The target is the chemotaxis protein CheY from Comamonadaceae, a response regulator of the kind that controls bacterial swimming. Its site combines a partly hydrophobic helical surface with neighbouring loops and several acidic side chains.

Target sequence: MRILYVEDNCELRDTIGLLMEGEGRTVVTCATAEEALQRDAALPHDVVVSDVSLPGMSGLDLCRHLLASNPQRWVVLCSGYPLEHGVGTLGTHVRSLLKPFELEELEELLDVIASHLQSASPA

The starting binder is a 93-residue, three-helix miniprotein: SRAAVAEVERRTREELRFHDEGLTRILAPYYRVAREEGFEGLPPDFIRAYREEMRRGRERQRDILQRQYDELVRVGAPPEVIEKARRDVERVR

This is the structural model for those sequences.
């Protein structure tokens, strides 16, 4: 499972990015949503995990751009406030994590996403 | 009124943004040490300190959301807005 992680704080980006790596996971990190769009266009990721509060384009704007090209994209939005119940109205595969979150919460959500991706495997 | 509700929600979002930025600065050193040393080797006192900062962060976040709920009730927000605010407080453990 290829993960694109977008976080502008360098210590969090490097540390949380490394901690998400594991068996069956690879992580690419970005400091901005603009860079994330460029990297994803070059090689699409299975899931995009983005902080909502980014310099320039927000994580919400990033989510909208990704869904405009593929409405089935898996996007996890990390927010310091509860997002509206309508994150699912942004897209079928949009999820949120309320900061501060335990690493286990993120790992559990990634495991659920990985399970859905395996279930969608063609015959 | 709609204007009063919108102002409560705007102020709350701004408070939560400042809180998130502050908590990120508090937690960043813990993540840096965990990255350098590995989670498995961290001393119990370090883990306790990290979890205490997380707990305090969640308590402050819950307090901000509780104030939003109280203000929305006071200004007479629509029932669905008040119910969402109540659920938001409950989502923060």
């Amino acid at each position: 499972m290829r993960i694109l992680y977008v976080e502008d704080n360098c210590e969090l980006r490097d540390t949380i990015g490394l901690l998400m790596e594991g068996e069956g996971r690879t992580v690419v990190t970005c400091a901005t949503a603009e860079e994330a769009l460029q990297r994803d266009a070059a090689l699409p990721h299975d899931v995009v995990v983005s902080d909502v509060s980014l310099p320039g384009m927000s994580g919400l704007d990033l989510c909208r751009h990704l869904l405009a090209s593929n409405p089935q994209r898996w996007v996890v939005l990390c927010s310091g406030y509860p997002l509206e119940h309508g994150v699912g109205t942004l897209g079928t595969h949009v999820r949120s994590l309320l900061k501060p979150f335990e690493l286990e919460e993120l790992e559990e959500l990634l495991d659920v996403i990985a399970s859905h991706l395996q279930s969608a495997s063609p015959a | 009124s709609r204007a009063a509700v919108a102002e409560v929600e705007r102020r709350t979002r701004e408070e939560l943004r400042f809180h998130d930025e502050g908590l990120t600065r508090i937690l960043a050193p813990y993540y840096r040490v965990a990255r350098e040393e590995g989670f498995e080797g961290l001393p119990p006192d370090f883990i306790r300190a990290y979890r205490e900062e997380m707990r305090r962060g969640r308590e402050r976040q819950r307090d901000i959301l509780q104030r939003q709920y109280d203000e929305l009730v006071r200004v007479g927000a629509p029932p669905e807005v008040i119910e969402k605010a109540r659920r938001d407080v409950e989502r923060v453990r």

All structures and outcomes here are computed, not measured. Each variant is made from, and compared with, the best design so far, called the incumbent.

## Variant 1: M54N

Binder Met54, in helix 2, lies against target Pro100, Phe101 and Glu102. Will M54N let the binder engage the target more strongly?

Result: No, less strongly, by prediction. No reliable binding arrangement emerges. A short, polar asparagine probably covers this largely nonpolar patch poorly.

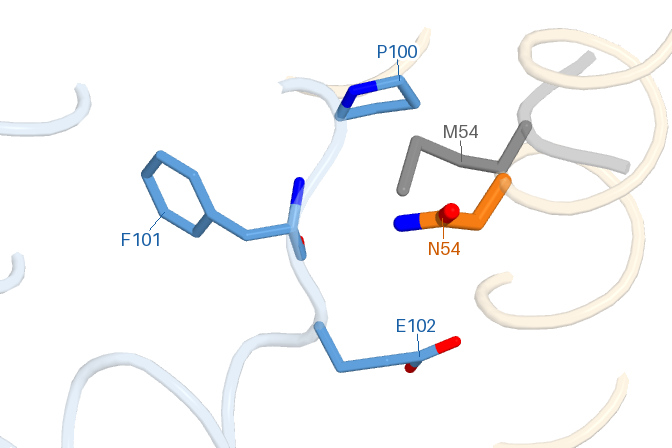
M54N beside target Pro100, Phe101 and Glu102, with the old side chain gray, the new one orange and target residues blue. Each close-up shows one of several predicted models, with close polar atoms joined by dashes; the description keeps to bonds found in a majority of the models.

## Variant 2: T24F/Q61L

Binder Thr24, in helix 1, touches target Asn9 and Leu12. Gln61, in helix 2, hydrogen-bonds to the backbone of target Gly80 and Lys99 and touches Leu98. Does T24F/Q61L help, hurt or make no difference?

Result: It is predicted to hurt, leaving the binder's placement uncertain. Leucine cannot make glutamine's hydrogen bonds, and phenylalanine may crowd its neighbours, but the two effects cannot be separated.

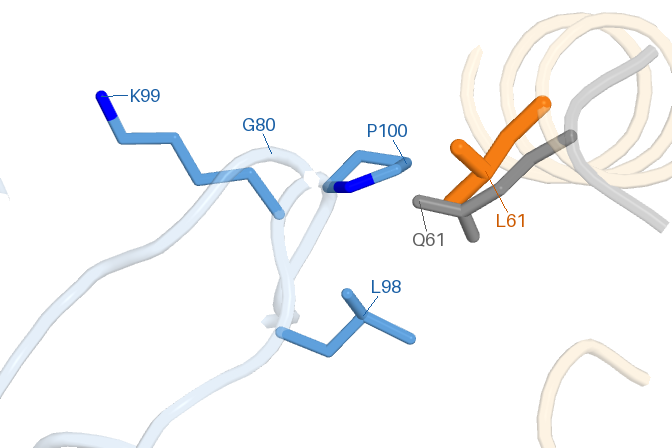
Q61L with target Gly80, Leu98, Lys99 and Pro100.

## Variant 3: R48A

Binder Arg48, in helix 2, has no consistent contact with the target. Would you expect R48A to destabilise the complex?

Result: No, predicted stability stays about the same. Alanine makes no lasting contact either, which likely explains the tolerance. Elsewhere, binder Arg13 gains a hydrogen bond to target Tyr81, and binder Phe39 leaves target Leu19.

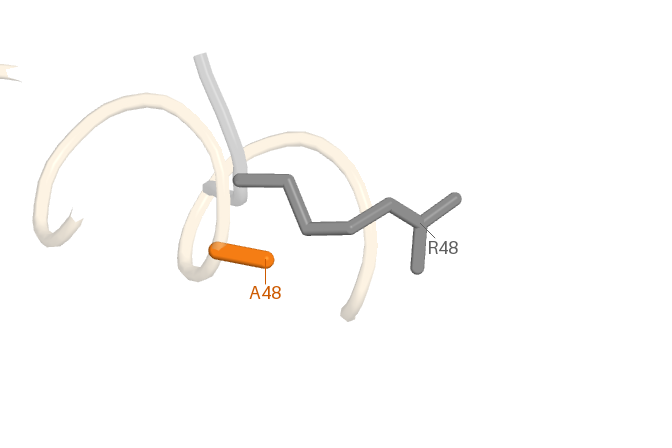
R48A, with no target residue near enough to draw.

## Variant 4: R87S

Binder Arg87, in helix 3, rests against target His85 and hydrogen-bonds to it. Does R87S improve complementarity at the interface?

Result: No, modelled binding is essentially unchanged. Serine loses the contact, suggesting that it contributes little.

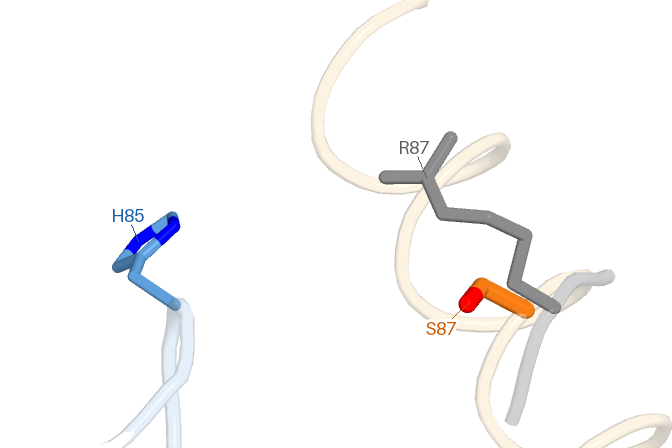
R87S beside target His85.

## Variant 5: L23V

Binder Leu23, in helix 1, sits against target Pro100. Will L23V let the binder engage more strongly?

Result: No, about as strongly in the prediction. Valine still reaches Pro100. Among other shifts, binder Tyr50 and Arg58 gain hydrogen bonds to the target backbone, while Arg58 loses its salt bridge to target Glu102. Gains and losses may cancel.

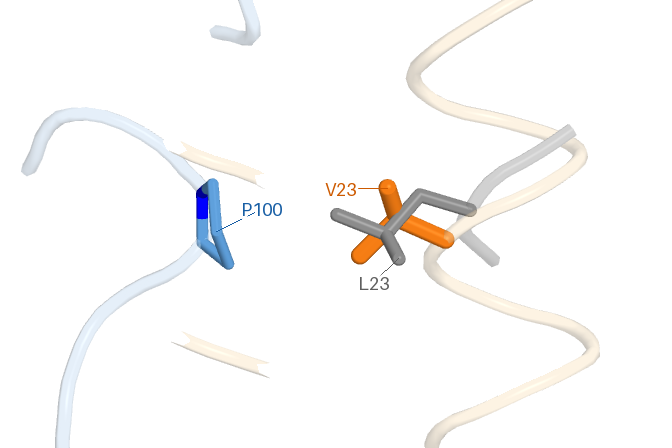
L23V beside target Pro100.

## Variant 6: M54I

Binder Met54 covers target Pro100, Phe101 and Glu102. Is M54I helpful, harmful or neutral?

Result: Helpful, by prediction, and this variant becomes the incumbent. Of those three residues, isoleucine touches only Glu102. Binder Arg58 trades target Glu102 for Glu105 as its salt-bridge partner and hydrogen-bonds to the Pro100 backbone. Unlike asparagine, isoleucine keeps the position nonpolar, and its compact shape may let neighbours settle better.

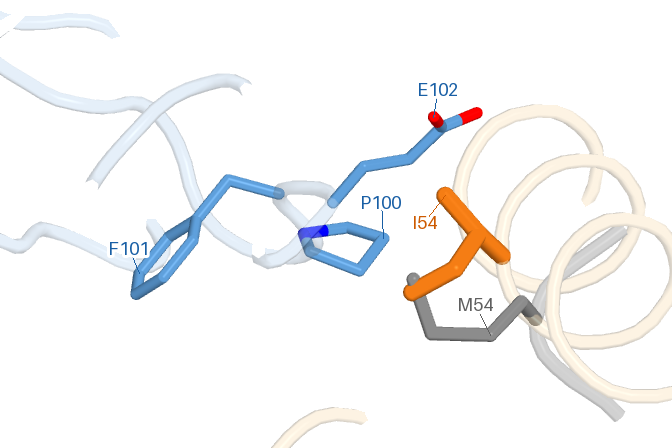
M54I with target Pro100, Phe101 and Glu102.

## Variant 7: A28L

Binder Ala28, in helix 1, touches target Glu11. Would you expect A28L to destabilise the complex?

Result: No, the complex is predicted to be stabilised, and A28L is carried forward. Leucine reaches target Leu12 as well as Glu11, probably burying hydrophobic surface that alanine leaves uncovered.

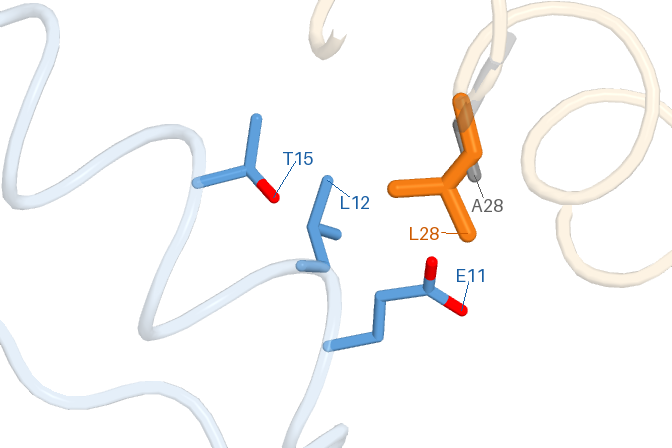
A28L with target Glu11, Leu12 and Thr15.

## Variant 8: R51Y/L65D

In binder helix 2, Arg51 forms salt bridges with target Glu102 and Glu104, and Leu65 leans on target Pro82. Does R51Y/L65D improve complementarity?

Result: No, predicted binding worsens greatly, with no dependable docking position. Tyrosine removes a charge suited to the glutamates, while aspartate puts a charge beside a nonpolar ring. Either or both could be responsible.

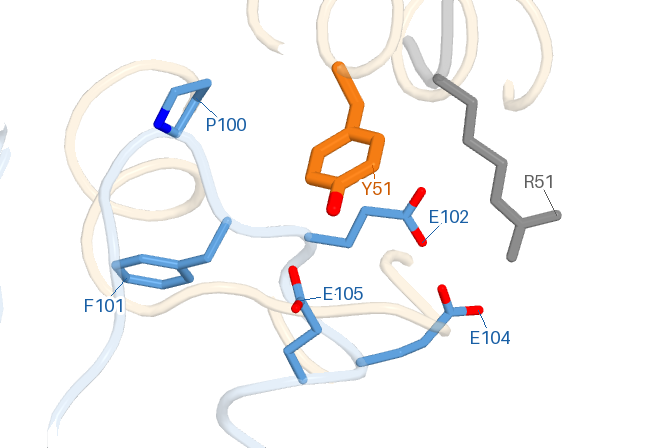
R51Y, laid onto the earlier design's pose, with target Pro100, Phe101, Glu102, Glu104 and Glu105.

## Variant 9: D20Y/R32N

In binder helix 1, Asp20 forms a salt bridge with target Lys99, and Arg32 forms one with target Glu11. Will D20Y/R32N let the binder engage more strongly?

Result: No, far less strongly in the model. The binder docks differently, with Tyr20 just grazing target Leu18 and Glu21, and Asn32 making no persistent contact. Losing both charge pairs, or adding bulk at position 20, may undermine the original arrangement.

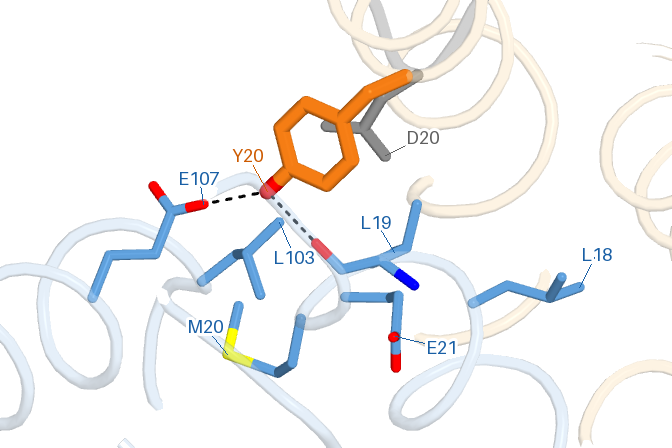
D20Y, with the old binder laid onto the new pose, near target Leu18, Leu19, Met20 and Glu21.

## Variant 10: Y31F

Binder Tyr31, in helix 1, nestles against target Leu12, Ile16 and Leu103. Does Y31F help, hurt or leave things level?

Result: It is predicted to hurt. Phenylalanine keeps all three contacts and adds target Thr15, so the contacts do not explain the loss. The tyrosine hydroxyl appears to matter, though no hydrogen bond to the target is evident.

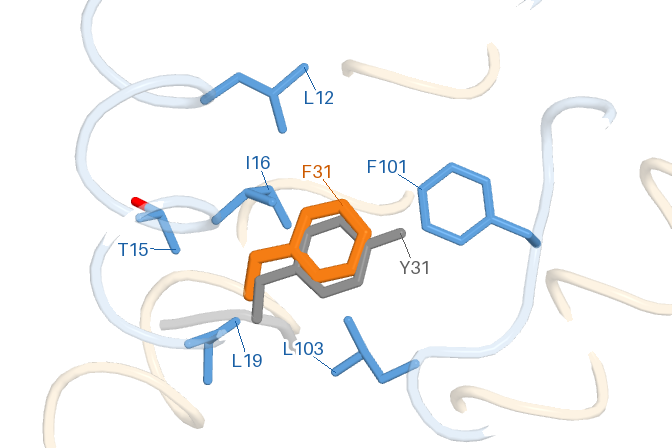
Y31F among target Leu12, Thr15, Ile16, Leu19, Phe101 and Leu103.

## Variant 11: L28E/F39L

Binder Leu28 touches target Glu11 and Leu12, while Phe39, in the loop after helix 1, touches target Leu103. Would you expect L28E/F39L to destabilise the complex?

Result: Yes, the predicted destabilisation is large. Glu28 hydrogen-bonds to target Asn9 but gives up both earlier contacts, and Leu39 meets target Leu19 instead of Leu103. Binder Tyr31 and Arg35 also lose contacts with target leucines. Poorer hydrophobic coverage and a new acid near Glu11 are plausible causes, though neither mutation is tested alone.

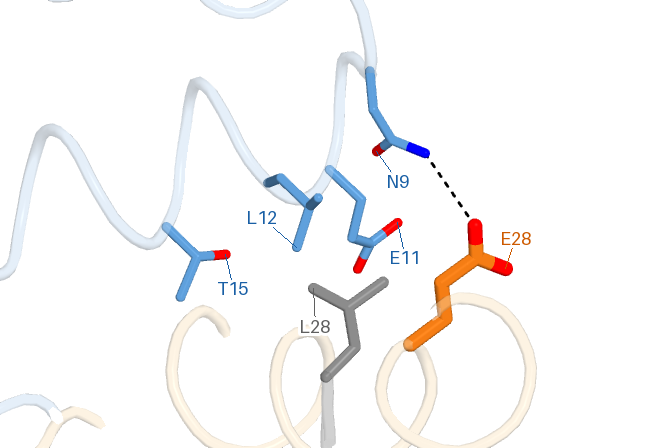
L28E with target Asn9, Glu11, Leu12 and Thr15.

## Variant 12: A34N

Binder Ala34, in helix 1, only brushes target Leu19. Does A34N improve complementarity?

Result: No, predicted binding worsens. Asparagine contacts both Leu19 and Leu103 of the target, but a polar amide between leucines probably sheds water without finding hydrogen bonds to compensate.

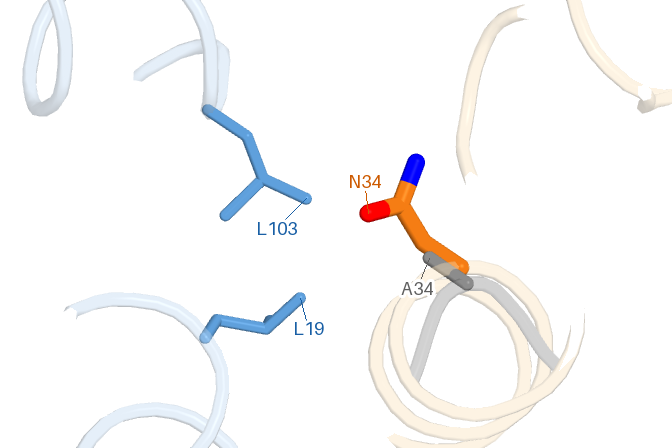
A34N with target Leu19 and Leu103.

## Variant 13: R32K/R91A

Binder Arg32 pairs with target Glu11, and Arg91, in helix 3, hydrogen-bonds to the backbone of target Leu83. Will R32K/R91A let the binder engage more strongly?

Result: Yes, more strongly by prediction, and both mutations are kept. Lys32 preserves the salt bridge and also lies against Glu11, while Ala91 touches target Pro82. Either closer fit could account for the gain.

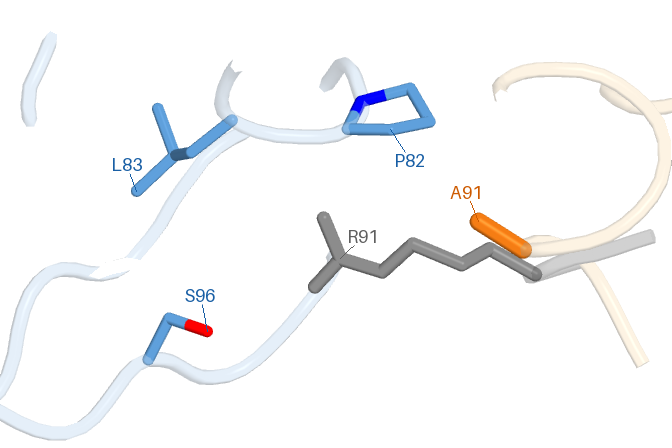
R91A with target Pro82, Leu83 and Ser96.

## Variant 14: L23V

Binder Leu23 still sits against target Pro100, now in an incumbent carrying A28L/R32K/M54I/R91A. Is L23V helpful, harmful or neutral here?

Result: Helpful in the prediction, and it joins the incumbent. Valine keeps the same Pro100 contact, so the contacts offer no explanation. Since this mutation is neutral in the starting design, its value seems to depend on the rest of the binder.

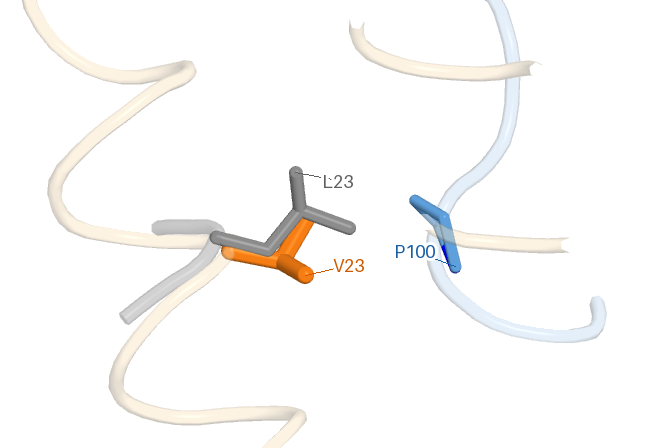
L23V against target Pro100.

## Variant 15: D20T/T24D

Binder Asp20 forms a salt bridge with target Lys99, and Thr24, one helical turn away, touches target Leu12. Would you expect D20T/T24D to destabilise the complex?

Result: No, the modelled complex is stabilised, and both mutations are carried forward. Asp24 takes over the salt bridge and still touches Leu12, while Thr20 rests against target Gly80 and Lys99. Relocating the charge apparently outweighs bringing it near target Glu7 and Asp51, though the credit belongs to the pair.

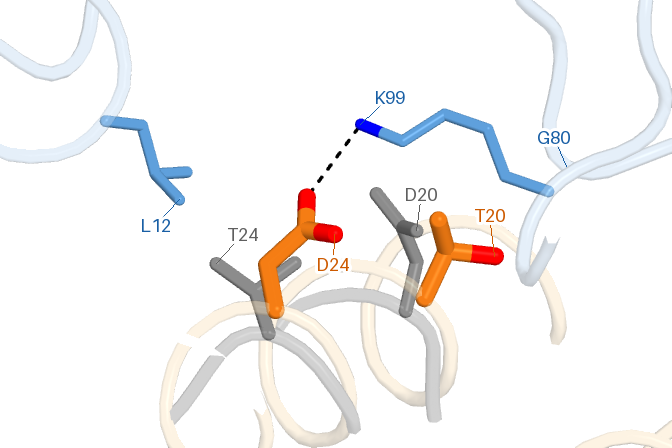
D20T/T24D with target Leu12, Gly80 and Lys99.

## Variant 16: Y31I/I54R

Binder Tyr31 now contacts target Leu12, Ile16, Leu19 and Leu103, and binder Ile54 touches target Pro100 and Glu102. Does Y31I/I54R improve complementarity?

Result: No, predicted binding worsens. Ile31 reaches only target Thr15 and Ile16. Arg54 gains a salt bridge to Glu102, a hydrogen bond to the Pro100 backbone and contact with Phe101, but binder Arg58 loses its bridge to target Glu105. Losing tyrosine may outweigh the gains, although arginine could also contribute to the decline.

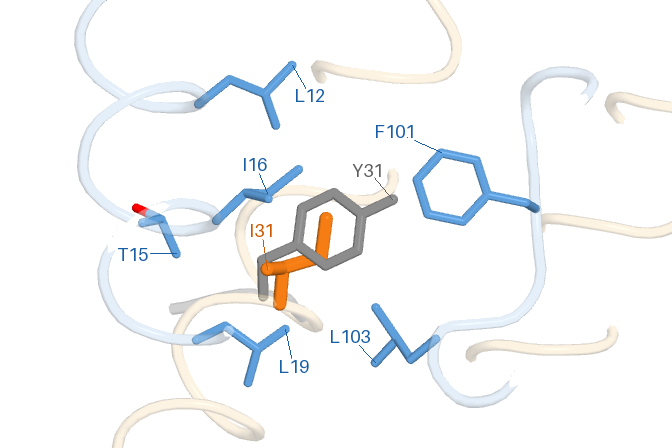
Y31I among target Leu12, Thr15, Ile16, Leu19, Phe101 and Leu103.

## What the target wants

The best design is variant 15, carrying D20T/L23V/T24D/A28L/R32K/M54I/R91A. Its interface is modelled with confidence, and its predicted binding is far better than that of the starting design.

Final sequence: SRAAVAEVERRTREELRFHTEGVDRILLPYYKVAREEGFEGLPPDFIRAYREEIRRGRERQRDILQRQYDELVRVGAPPEVIEKARRDVEAVR

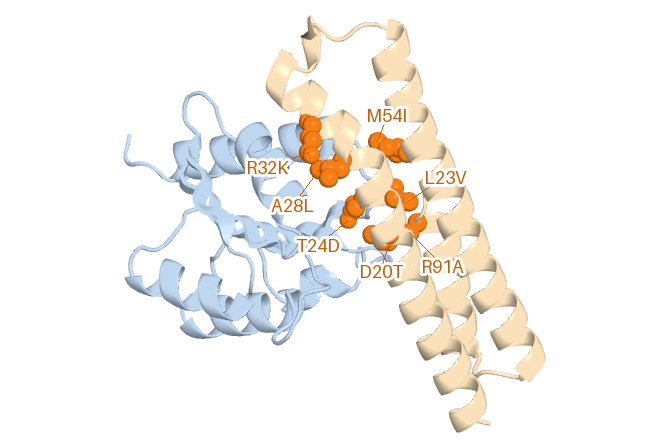
The final complex, with the target pale blue, the binder pale orange and side chains that differ from the start as orange spheres.

The predictions favor hydrophobic cover from binder helix 1: leucine at 28 against target Leu12, and tyrosine at 31 across target Leu12, Ile16, Leu19 and Leu103. Around target Pro100 they favor compact nonpolar side chains, isoleucine at 54 and, in the later background, valine at 23.

They also favor matched charges: binder Asp24, together with Thr20, at target Lys99; binder Lys32 at target Glu11; and binder Arg51 and Arg58 facing target Glu102, Glu104 and Glu105. Binder Gln61 bonds to the target backbone, while Leu65 and Ala91 cover target Pro82. These assignments rest on contacts and paired mutations, so they are less certain individually. Binder arginines 48 and 87 appear dispensable.

The predictions argue against asparagine at binder positions 34 and 54 and phenylalanine at 31. More tentatively, they discourage acids at 28 and 65, bulky aromatics at 20 and 24, and removing salt bridges without replacing them.